Antibody side chains at the helical surface of an LprI-domain protein

The target is a lysozyme inhibitor LprI N-terminal domain-containing protein from Acetobacter, possibly just one domain of it.

Target sequence: MSAILEDRPASFPGLATSHNHPAAISSRIGLLRAQNEILLQHAEALERYREACAASENPEGASAWHRLANLARNEAHWFSFRADVLEDSAKHILEPKKCA

Starting antibody Fv: VH: EVQLQQSGPELVQPGASVKISCKTSGYTFADFNMHWVKQSHGKSLEWIGGIFERIGVISYKQSFKDKATLTVDKSSSTAYMELNSLTSEDSAVYYCATGWLLYWGQGTLVTVSA VL: DILLTQSPAILSVSPGERVSFSCRASQSVHDFLHWFQQRINGSPRLLIEYASNLASGIPSRFSGSGSGTDFTLTINSVESEDIADYYCQQTFRLPLTFGSGTKLEIK

Folding the sequences together gives this model.
Amino acid sequence: MSAILEDRPASFPGLATSHNHPAAISSRIGLLRAQNEILLQHAEALERYREACAASENPEGASAWHRLANLARNEAHWFSFRADVLEDSAKHILEPKKCA
Amino acid sequence: EVQLQQSGPELVQPGASVKISCKTSGYTFADFNMHWVKQSHGKSLEWIGGIFERIGVISYKQSFKDKATLTVDKSSSTAYMELNSLTSEDSAVYYCATGWLLYWGQGTLVTVSA
Amino acid sequence: DILLTQSPAILSVSPGERVSFSCRASQSVHDFLHWFQQRINGSPRLLIEYASNLASGIPSRFSGSGSGTDFTLTINSVESEDIADYYCQQTFRLPLTFGSGTKLEIK
Repeated sequence: MSAILEDRPASFPGLATSHNHPAAISSRIGLLRAQNEILLQHAEALERYREACAASENPEGASAWHRLANLARNEAHWFSFRADVLEDSAKHILEPKKCA
Repeated sequence: EVQLQQSGPELVQPGASVKISCKTSGYTFADFNMHWVKQSHGKSLEWIGGIFERIGVISYKQSFKDKATLTVDKSSSTAYMELNSLTSEDSAVYYCATGWLLYWGQGTLVTVSA
Repeated sequence: DILLTQSPAILSVSPGERVSFSCRASQSVHDFLHWFQQRINGSPRLLIEYASNLASGIPSRFSGSGSGTDFTLTINSVESEDIADYYCQQTFRLPLTFGSGTKLEIK
């Protein structure tokens, strides 16, 4: 089922601290970046299968693996941009403190 | 086949607003991403912002946050960009593009003159 | 913001010559780098998607290579119809960014 907390402002006092806390926001960005990296690795692996099909003169197989790689890239786009948007919207909270 | 048809050229006075349309066909709305790009005199290309329908977000390049407003009408599959408070620096060709900027409209010339 | 630096600004070659266009990213974009052609009075036309994949309908004389930060577009035998500006563009991070372009001239 859909997550109710994703559709609501942080109106619950306890949940507001868990959603808006700098560490929680940083962890959410980190998870999105990790998912993006996994999908990049999947796209790369799928392109290796495409290369194998091309080397064996199987253009239909090569095309199929390329389409699967592009599906992984499309998902990678969404995780990367979701992380970017979250980071931009929260940068006033996440600004690193400089060491003196 | 993805096709993007933009509204025609605009000649407007400084201080006015303009609203450019971009009608799409051949693209599913659930995975929709529509972008707008400015091409200034001297041919530089600059991303203005985009509608990322799947995550429910409209994102703008910082320099355009007070200049451009992006909207979409799902029932007509038409995206819009409104430019406000026009100056001569806003004279450019504006493109819509979808599919992560892989499919482009034909462009809309906006000319701001007294 | 990821800066894309294209060099040189102008390439001038004879018909039939091999020509290469350079694009360097200020940080890794993996293979999320695309190449476009823009003829005078035309809109951008996709040539290469994801660094090396020839777009549908594009002649095989066009090819792309690279990953991470260094990318190359190559035309192995330039034809007169290839007179245009060529741009690289990245889709890895927001804001999306473009190179400043390289103009191809035919002597």

The site is helical, running from target Arg33 to Arg50 and from His66 to Asp88, and mixes aromatic, polar and charged residues. Numbering is sequential along each chain. Antibody residues are labelled heavy-chain or light-chain, and unlabelled contact partners belong to the target. All structures and outcomes are model predictions, which experiments might not bear out.

What happens with heavy-chain Arg54Lys and Trp100Thr plus light-chain Asn53Glu? Predicted affinity is far lower, and no reliable pose emerges. Originally, heavy-chain Arg54 pairs with Glu75, heavy-chain Trp100 hydrogen-bonds to Asn74 and rests against His77, Trp78 and Phe81, and light-chain Asn53 hydrogen-bonds to Arg50. Losing the large indole is one plausible cause.

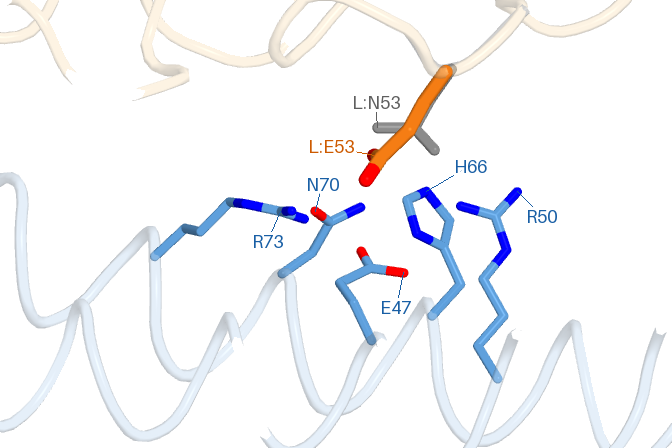
Light-chain Asn53Glu near target Arg50 and His66, with the old side chain gray, the new one orange and target residues blue. Throughout, dashed lines are the polar contacts of just the one model drawn; the text follows the consensus of the predictions, so the two can differ.

How about heavy-chain Phe52Tyr with light-chain Arg93Gln and Leu94Met? The modelled interaction gets much weaker, leaving the antibody's placement uncertain. Heavy-chain Phe52 ordinarily meets Trp78 and Phe81, while light-chain Leu94 meets Phe81 and Asp84. Glutamine cannot reproduce the salt bridge from light-chain Arg93 to Asp84, which may contribute.

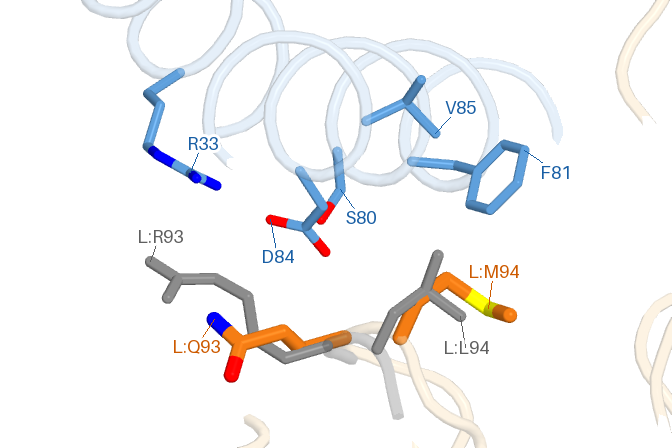
Light-chain Arg93Gln and Leu94Met near target Arg33, Phe81 and Asp84.

What do heavy-chain Phe32Trp and light-chain Phe32Ile do? Predicted affinity is about unchanged. Either heavy-chain ring only grazes Trp78. The light-chain isoleucine keeps Leu40 but loses Arg73 and His77, perhaps offset by a new hydrogen bond from light-chain Glu49 to His66.

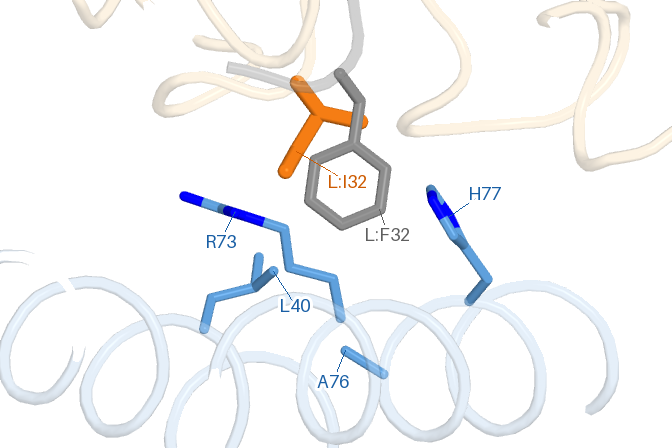
Light-chain Phe32Ile beside target Leu40, Arg73 and His77.

How does a design with heavy-chain Ile55Leu and Ser59Ala fare? It is computed to be unfavorable. In CDR-H2, the leucine adds Phe81 to its Trp78 and Arg82 contacts, while the alanine touches little. The antibody shifts and picks up the target's N-terminal segment, but loses two hydrogen bonds to His77 and the salt bridge between heavy-chain Lys65 and Asp88, apparently a poor trade.

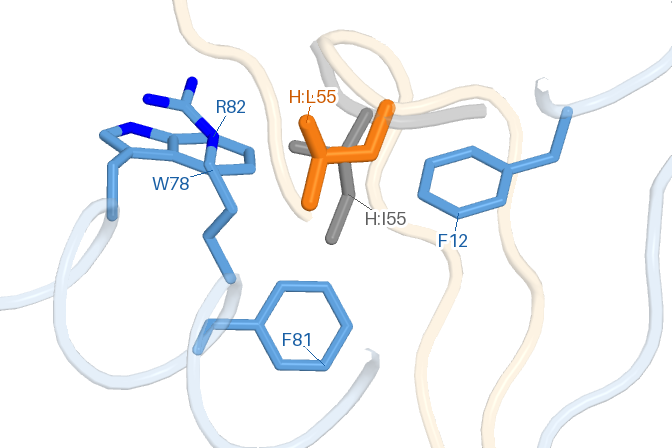
Heavy-chain Ile55Leu among target Trp78, Phe81 and Arg82.

What follows from heavy-chain Ala30Thr and light-chain Leu96Phe? The pair is predicted to improve binding greatly, and both swaps carry forward in the best design so far. Neither new residue steadily touches the target, although the old CDR-L3 leucine met Phe81. The pose moves, bringing heavy-chain Ile55 and Val57 onto Phe81 and light-chain Glu49 to His66, while the Asp88 bridge opens. The benefit may be indirect, and neither swap can be credited alone.

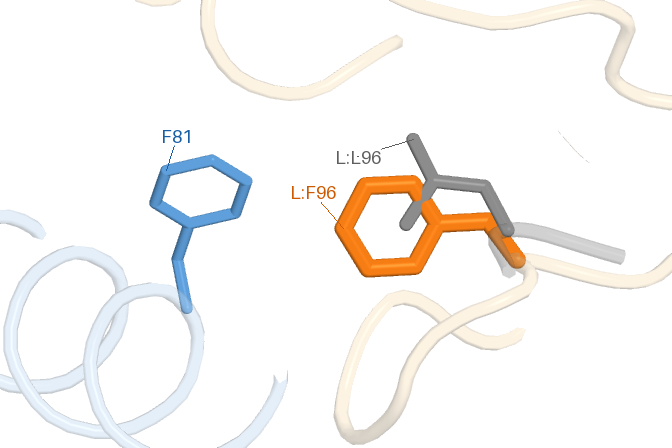
Light-chain Leu96Phe with target Phe81.

What comes of adding heavy-chain Phe52Leu and Gly99Asn? The modelled interaction stays about as strong, and neither swap is kept. Leucine covers Trp78 and Phe81 as phenylalanine does, suggesting that an aromatic ring is optional here. Heavy-chain position 99 has no lasting contact either way.

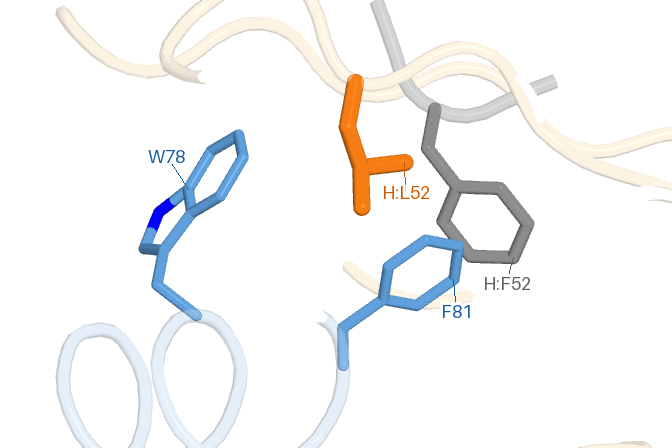
Heavy-chain Phe52Leu against target Trp78 and Phe81.

And heavy-chain Phe29Leu with Gly56Ala? Predicted affinity hardly moves, so the best design so far stands. Neither position holds a steady target contact before or after, which probably explains the tolerance.

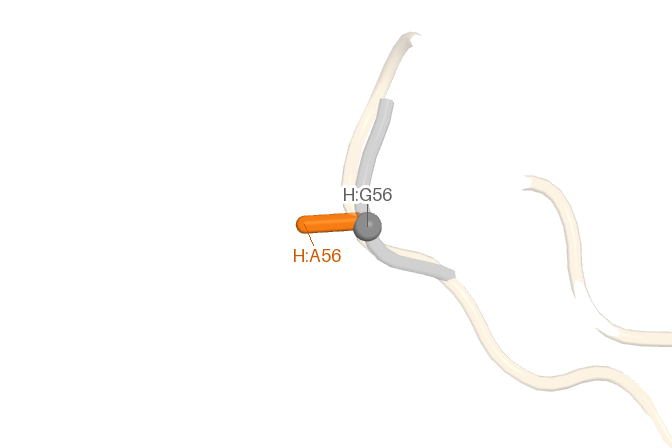
Heavy-chain Gly56Ala, with no target residue near enough to draw.

What is the effect of heavy-chain Gly99Asn with light-chain His30Arg? The combination is predicted to impair binding. The CDR-L1 arginine retains histidine's Leu40 contact and adds salt bridges to Glu37 and Glu44, while the asparagine stays clear of the target. The pose shifts, and light-chain Thr91 loses its backbone hydrogen bond to His77. These contacts do not clearly explain the decline.

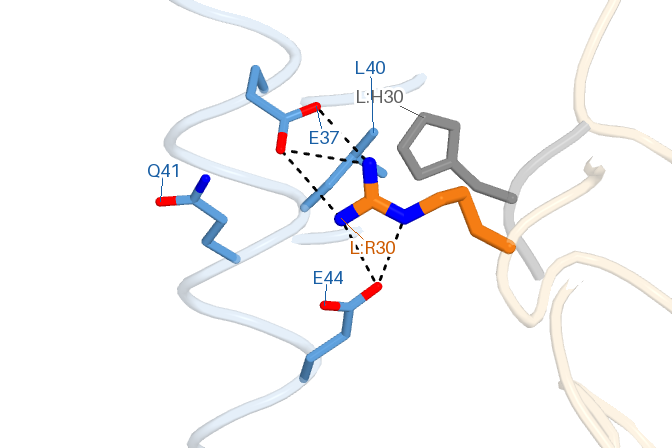
Light-chain His30Arg near target Glu37, Leu40 and Glu44.

How do heavy-chain Phe52Leu and Ser59Asp work together? They are computed to be strongly unfavorable. The antibody adopts a different pose, with the leucine still on Trp78 and Phe81 but the aspartate at Asn74 and Trp78, whereas serine lay against Phe81. Since the leucine was tolerated earlier, placing a charge beside that ring is the likelier problem.

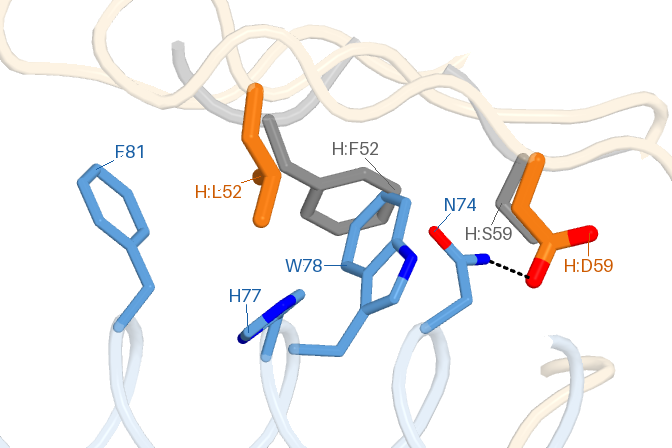
Heavy-chain Phe52Leu and Ser59Asp with target Asn74, Trp78 and Phe81.

What about heavy-chain Arg54Lys and light-chain Glu49Met? Predicted affinity is much lower. Lysine preserves the Glu75 bridge and Trp78 contact but sits near the like-charged Arg82. Methionine, in the light-chain framework, gives up glutamate's hydrogen bonds to His66 and Asn70, and light-chain Asp31 loses its bridge to Arg73. Both repulsion and lost polar bonds could matter.

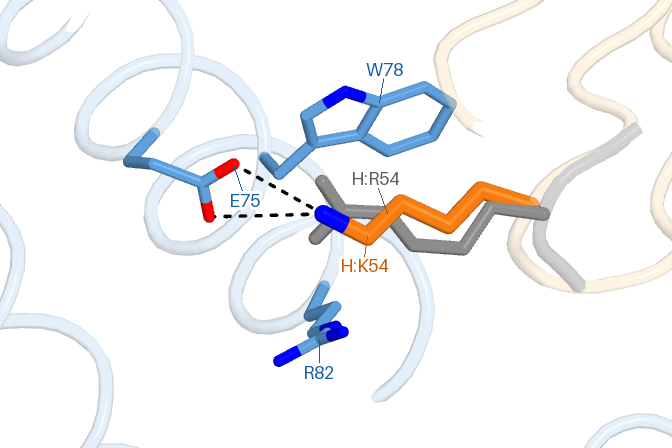
Heavy-chain Arg54Lys near target Glu75, Trp78 and Arg82.

Where do heavy-chain Asp31Phe and Phe32Ile lead? The design is computed to be roughly neutral and is not adopted. Old and new CDR-H1 side chains alike only brush Trp78, so their chemistry seems to count for little.

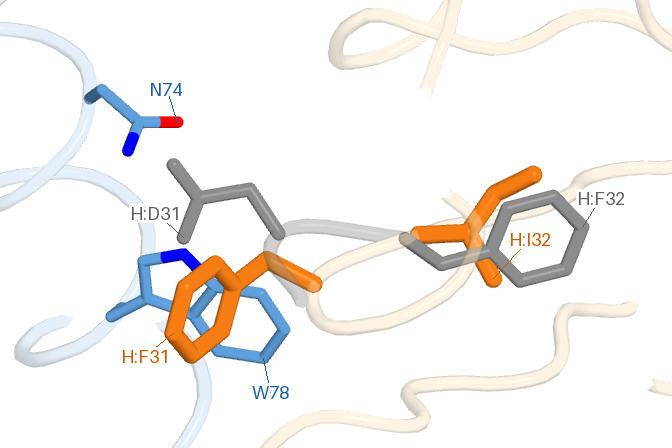
Heavy-chain Asp31Phe and Phe32Ile near target Asn74 and Trp78.

What happens with light-chain Tyr50Phe and Asn53Leu? The modelled interaction gets far weaker, with no dependable pose. These CDR-L2 swaps remove the tyrosine hydroxyl that bonds to His77 and the amide that bonds to Arg50, suggesting that this patch needs polar partners.

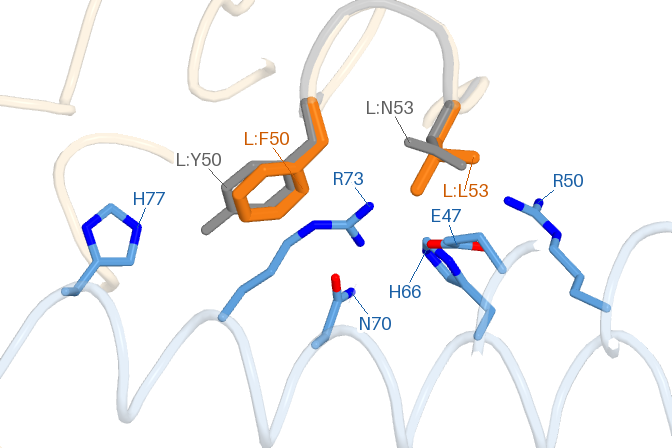
Light-chain Tyr50Phe and Asn53Leu near target Arg50, His66, Arg73 and His77.

How do heavy-chain Phe32Met and Ser59Leu fare? They are predicted to impair binding severely. Methionine skims Trp78 like its predecessor, while leucine keeps serine's Phe81 contact and reaches Leu5. The antibody moves, breaking the light-chain links from Asp31 to Arg73 and from Asn53 to Arg50. The bulkier leucine may be what displaces it.

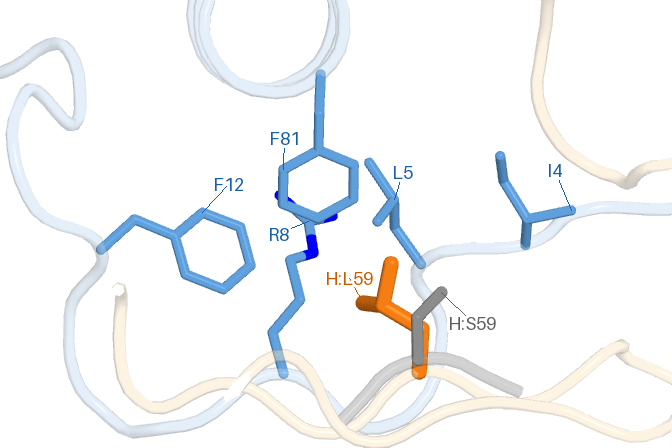
Heavy-chain Ser59Leu near target Leu5, Phe12 and Phe81.

What do heavy-chain Trp100Gln and light-chain Tyr50Thr yield? Predicted affinity is far lower, and the complex cannot be placed with confidence. Both original rings contact His77, with the CDR-H3 tryptophan also spanning Trp78 and Phe81. The replacements can hydrogen-bond but probably lack the needed reach and flat surface.

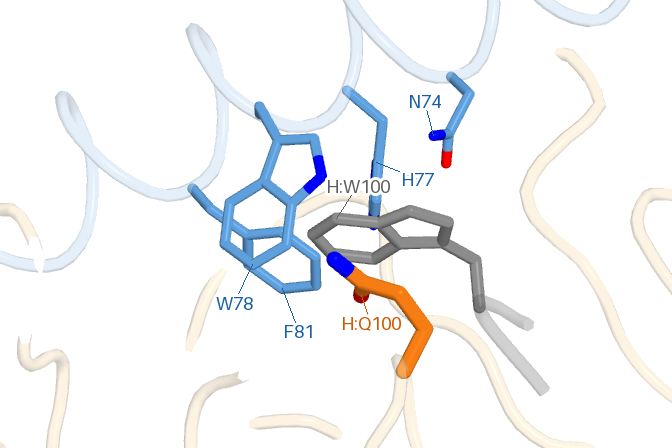
Heavy-chain Trp100Gln with target Asn74, His77, Trp78 and Phe81.

What about heavy-chain Asp31Thr with light-chain Asp31Ser and Tyr50Leu? This is computed to be highly unfavorable, and no trustworthy pose results. The heavy-chain aspartate makes little contact, but both light-chain residues engage Arg73, one by charge and one with its ring. Removing both, along with tyrosine's bond to His77, is a likely cause.

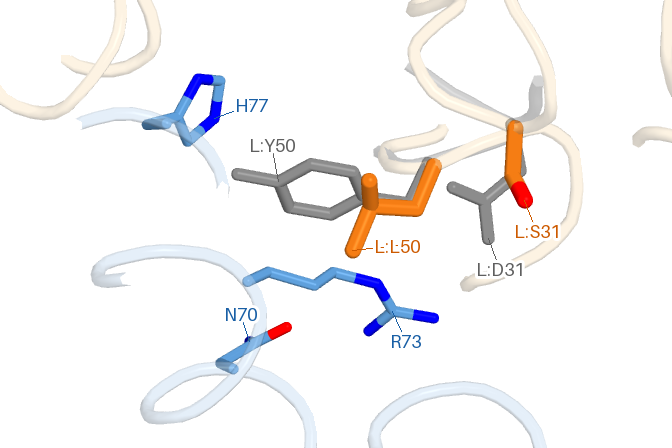
Light-chain Asp31Ser and Tyr50Leu near target Asn70, Arg73 and His77.

And heavy-chain Trp100Tyr with light-chain Phe92Ile and Arg93Val? The modelled interaction gets much weaker, and the pose is unresolved. Tyrosine is aromatic but smaller than the indole, and valine cannot bridge to Asp84. Light-chain Phe92 bonds to Ser80 through its backbone, which a swap could disturb indirectly. The three effects cannot be separated.

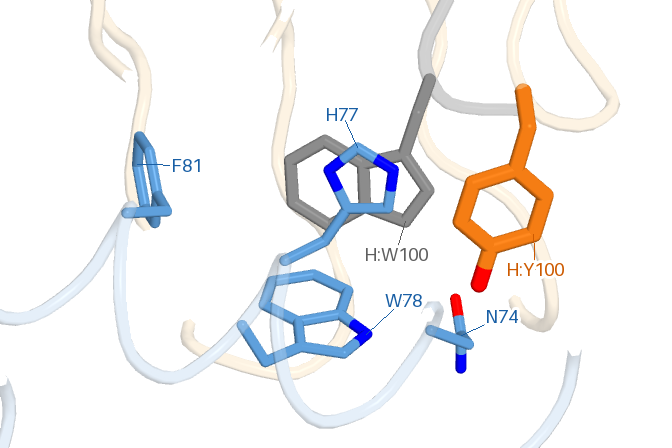
Heavy-chain Trp100Tyr with target Asn74, His77, Trp78 and Phe81.

What results from heavy-chain Phe29Leu and Phe52Leu with light-chain His30Arg? Predicted affinity is higher, and all three swaps are kept. Heavy-chain Leu29 stays off the target, heavy-chain Leu52 retains Trp78 and Phe81, and the arginine again bridges to Glu37 and Glu44. Heavy-chain Lys65 also regains Asp88. The light-chain Thr91 bond is lost here too, so that loss alone cannot explain the earlier arginine design's decline. None of these swaps was in an improved design before, suggesting that context matters.

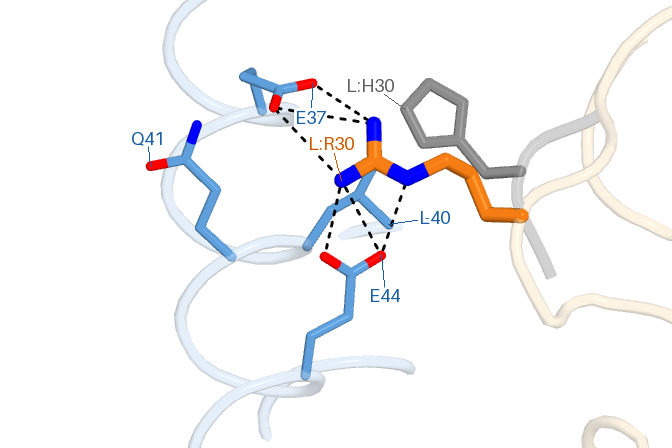
Light-chain His30Arg beside target Glu37, Leu40 and Glu44.

This design is the best overall, with predicted affinity far above the start. It carries heavy-chain Phe29Leu, Ala30Thr and Phe52Leu and light-chain His30Arg and Leu96Phe, and in its confidently modelled interface light-chain Phe96 does touch Phe81.

Final sequence: VH: EVQLQQSGPELVQPGASVKISCKTSGYTLTDFNMHWVKQSHGKSLEWIGGILERIGVISYKQSFKDKATLTVDKSSSTAYMELNSLTSEDSAVYYCATGWLLYWGQGTLVTVSA VL: DILLTQSPAILSVSPGERVSFSCRASQSVRDFLHWFQQRINGSPRLLIEYASNLASGIPSRFSGSGSGTDFTLTINSVESEDIADYYCQQTFRLPFTFGSGTKLEIK

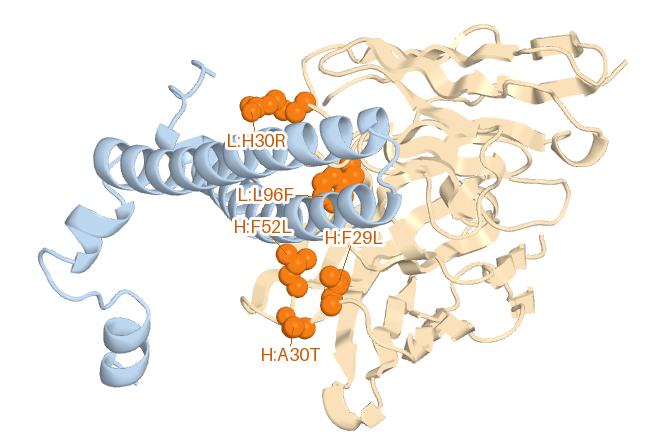
The whole final complex, with the target pale blue, the antibody pale orange and side chains that differ from the start as orange spheres.

The predictions favor nonpolar cover over target Trp78 and Phe81: tryptophan at heavy-chain 100, leucine or phenylalanine at 52, and isoleucine and valine at 55 and 57, with light-chain Leu94 and Phe96 alongside. Around this core they favor complementary charges, with heavy-chain Arg54 at Glu75, light-chain Asp31 at Arg73, light-chain Arg93 at Asp84 and, in the right context, light-chain Arg30 at Glu37 and Glu44. Light-chain Glu49, Tyr50 and Asn53 supply hydrogen bonds to the target's Arg50, His66, Asn70 and His77.

They disfavor shrinking heavy-chain Trp100, replacing heavy-chain Ser59 or Arg54, and stripping those light-chain polar groups, although each such swap came with others. Heavy-chain positions 29 and 31 appear more forgiving, and added contacts can bring lower predicted affinity when the pose moves and existing ones break.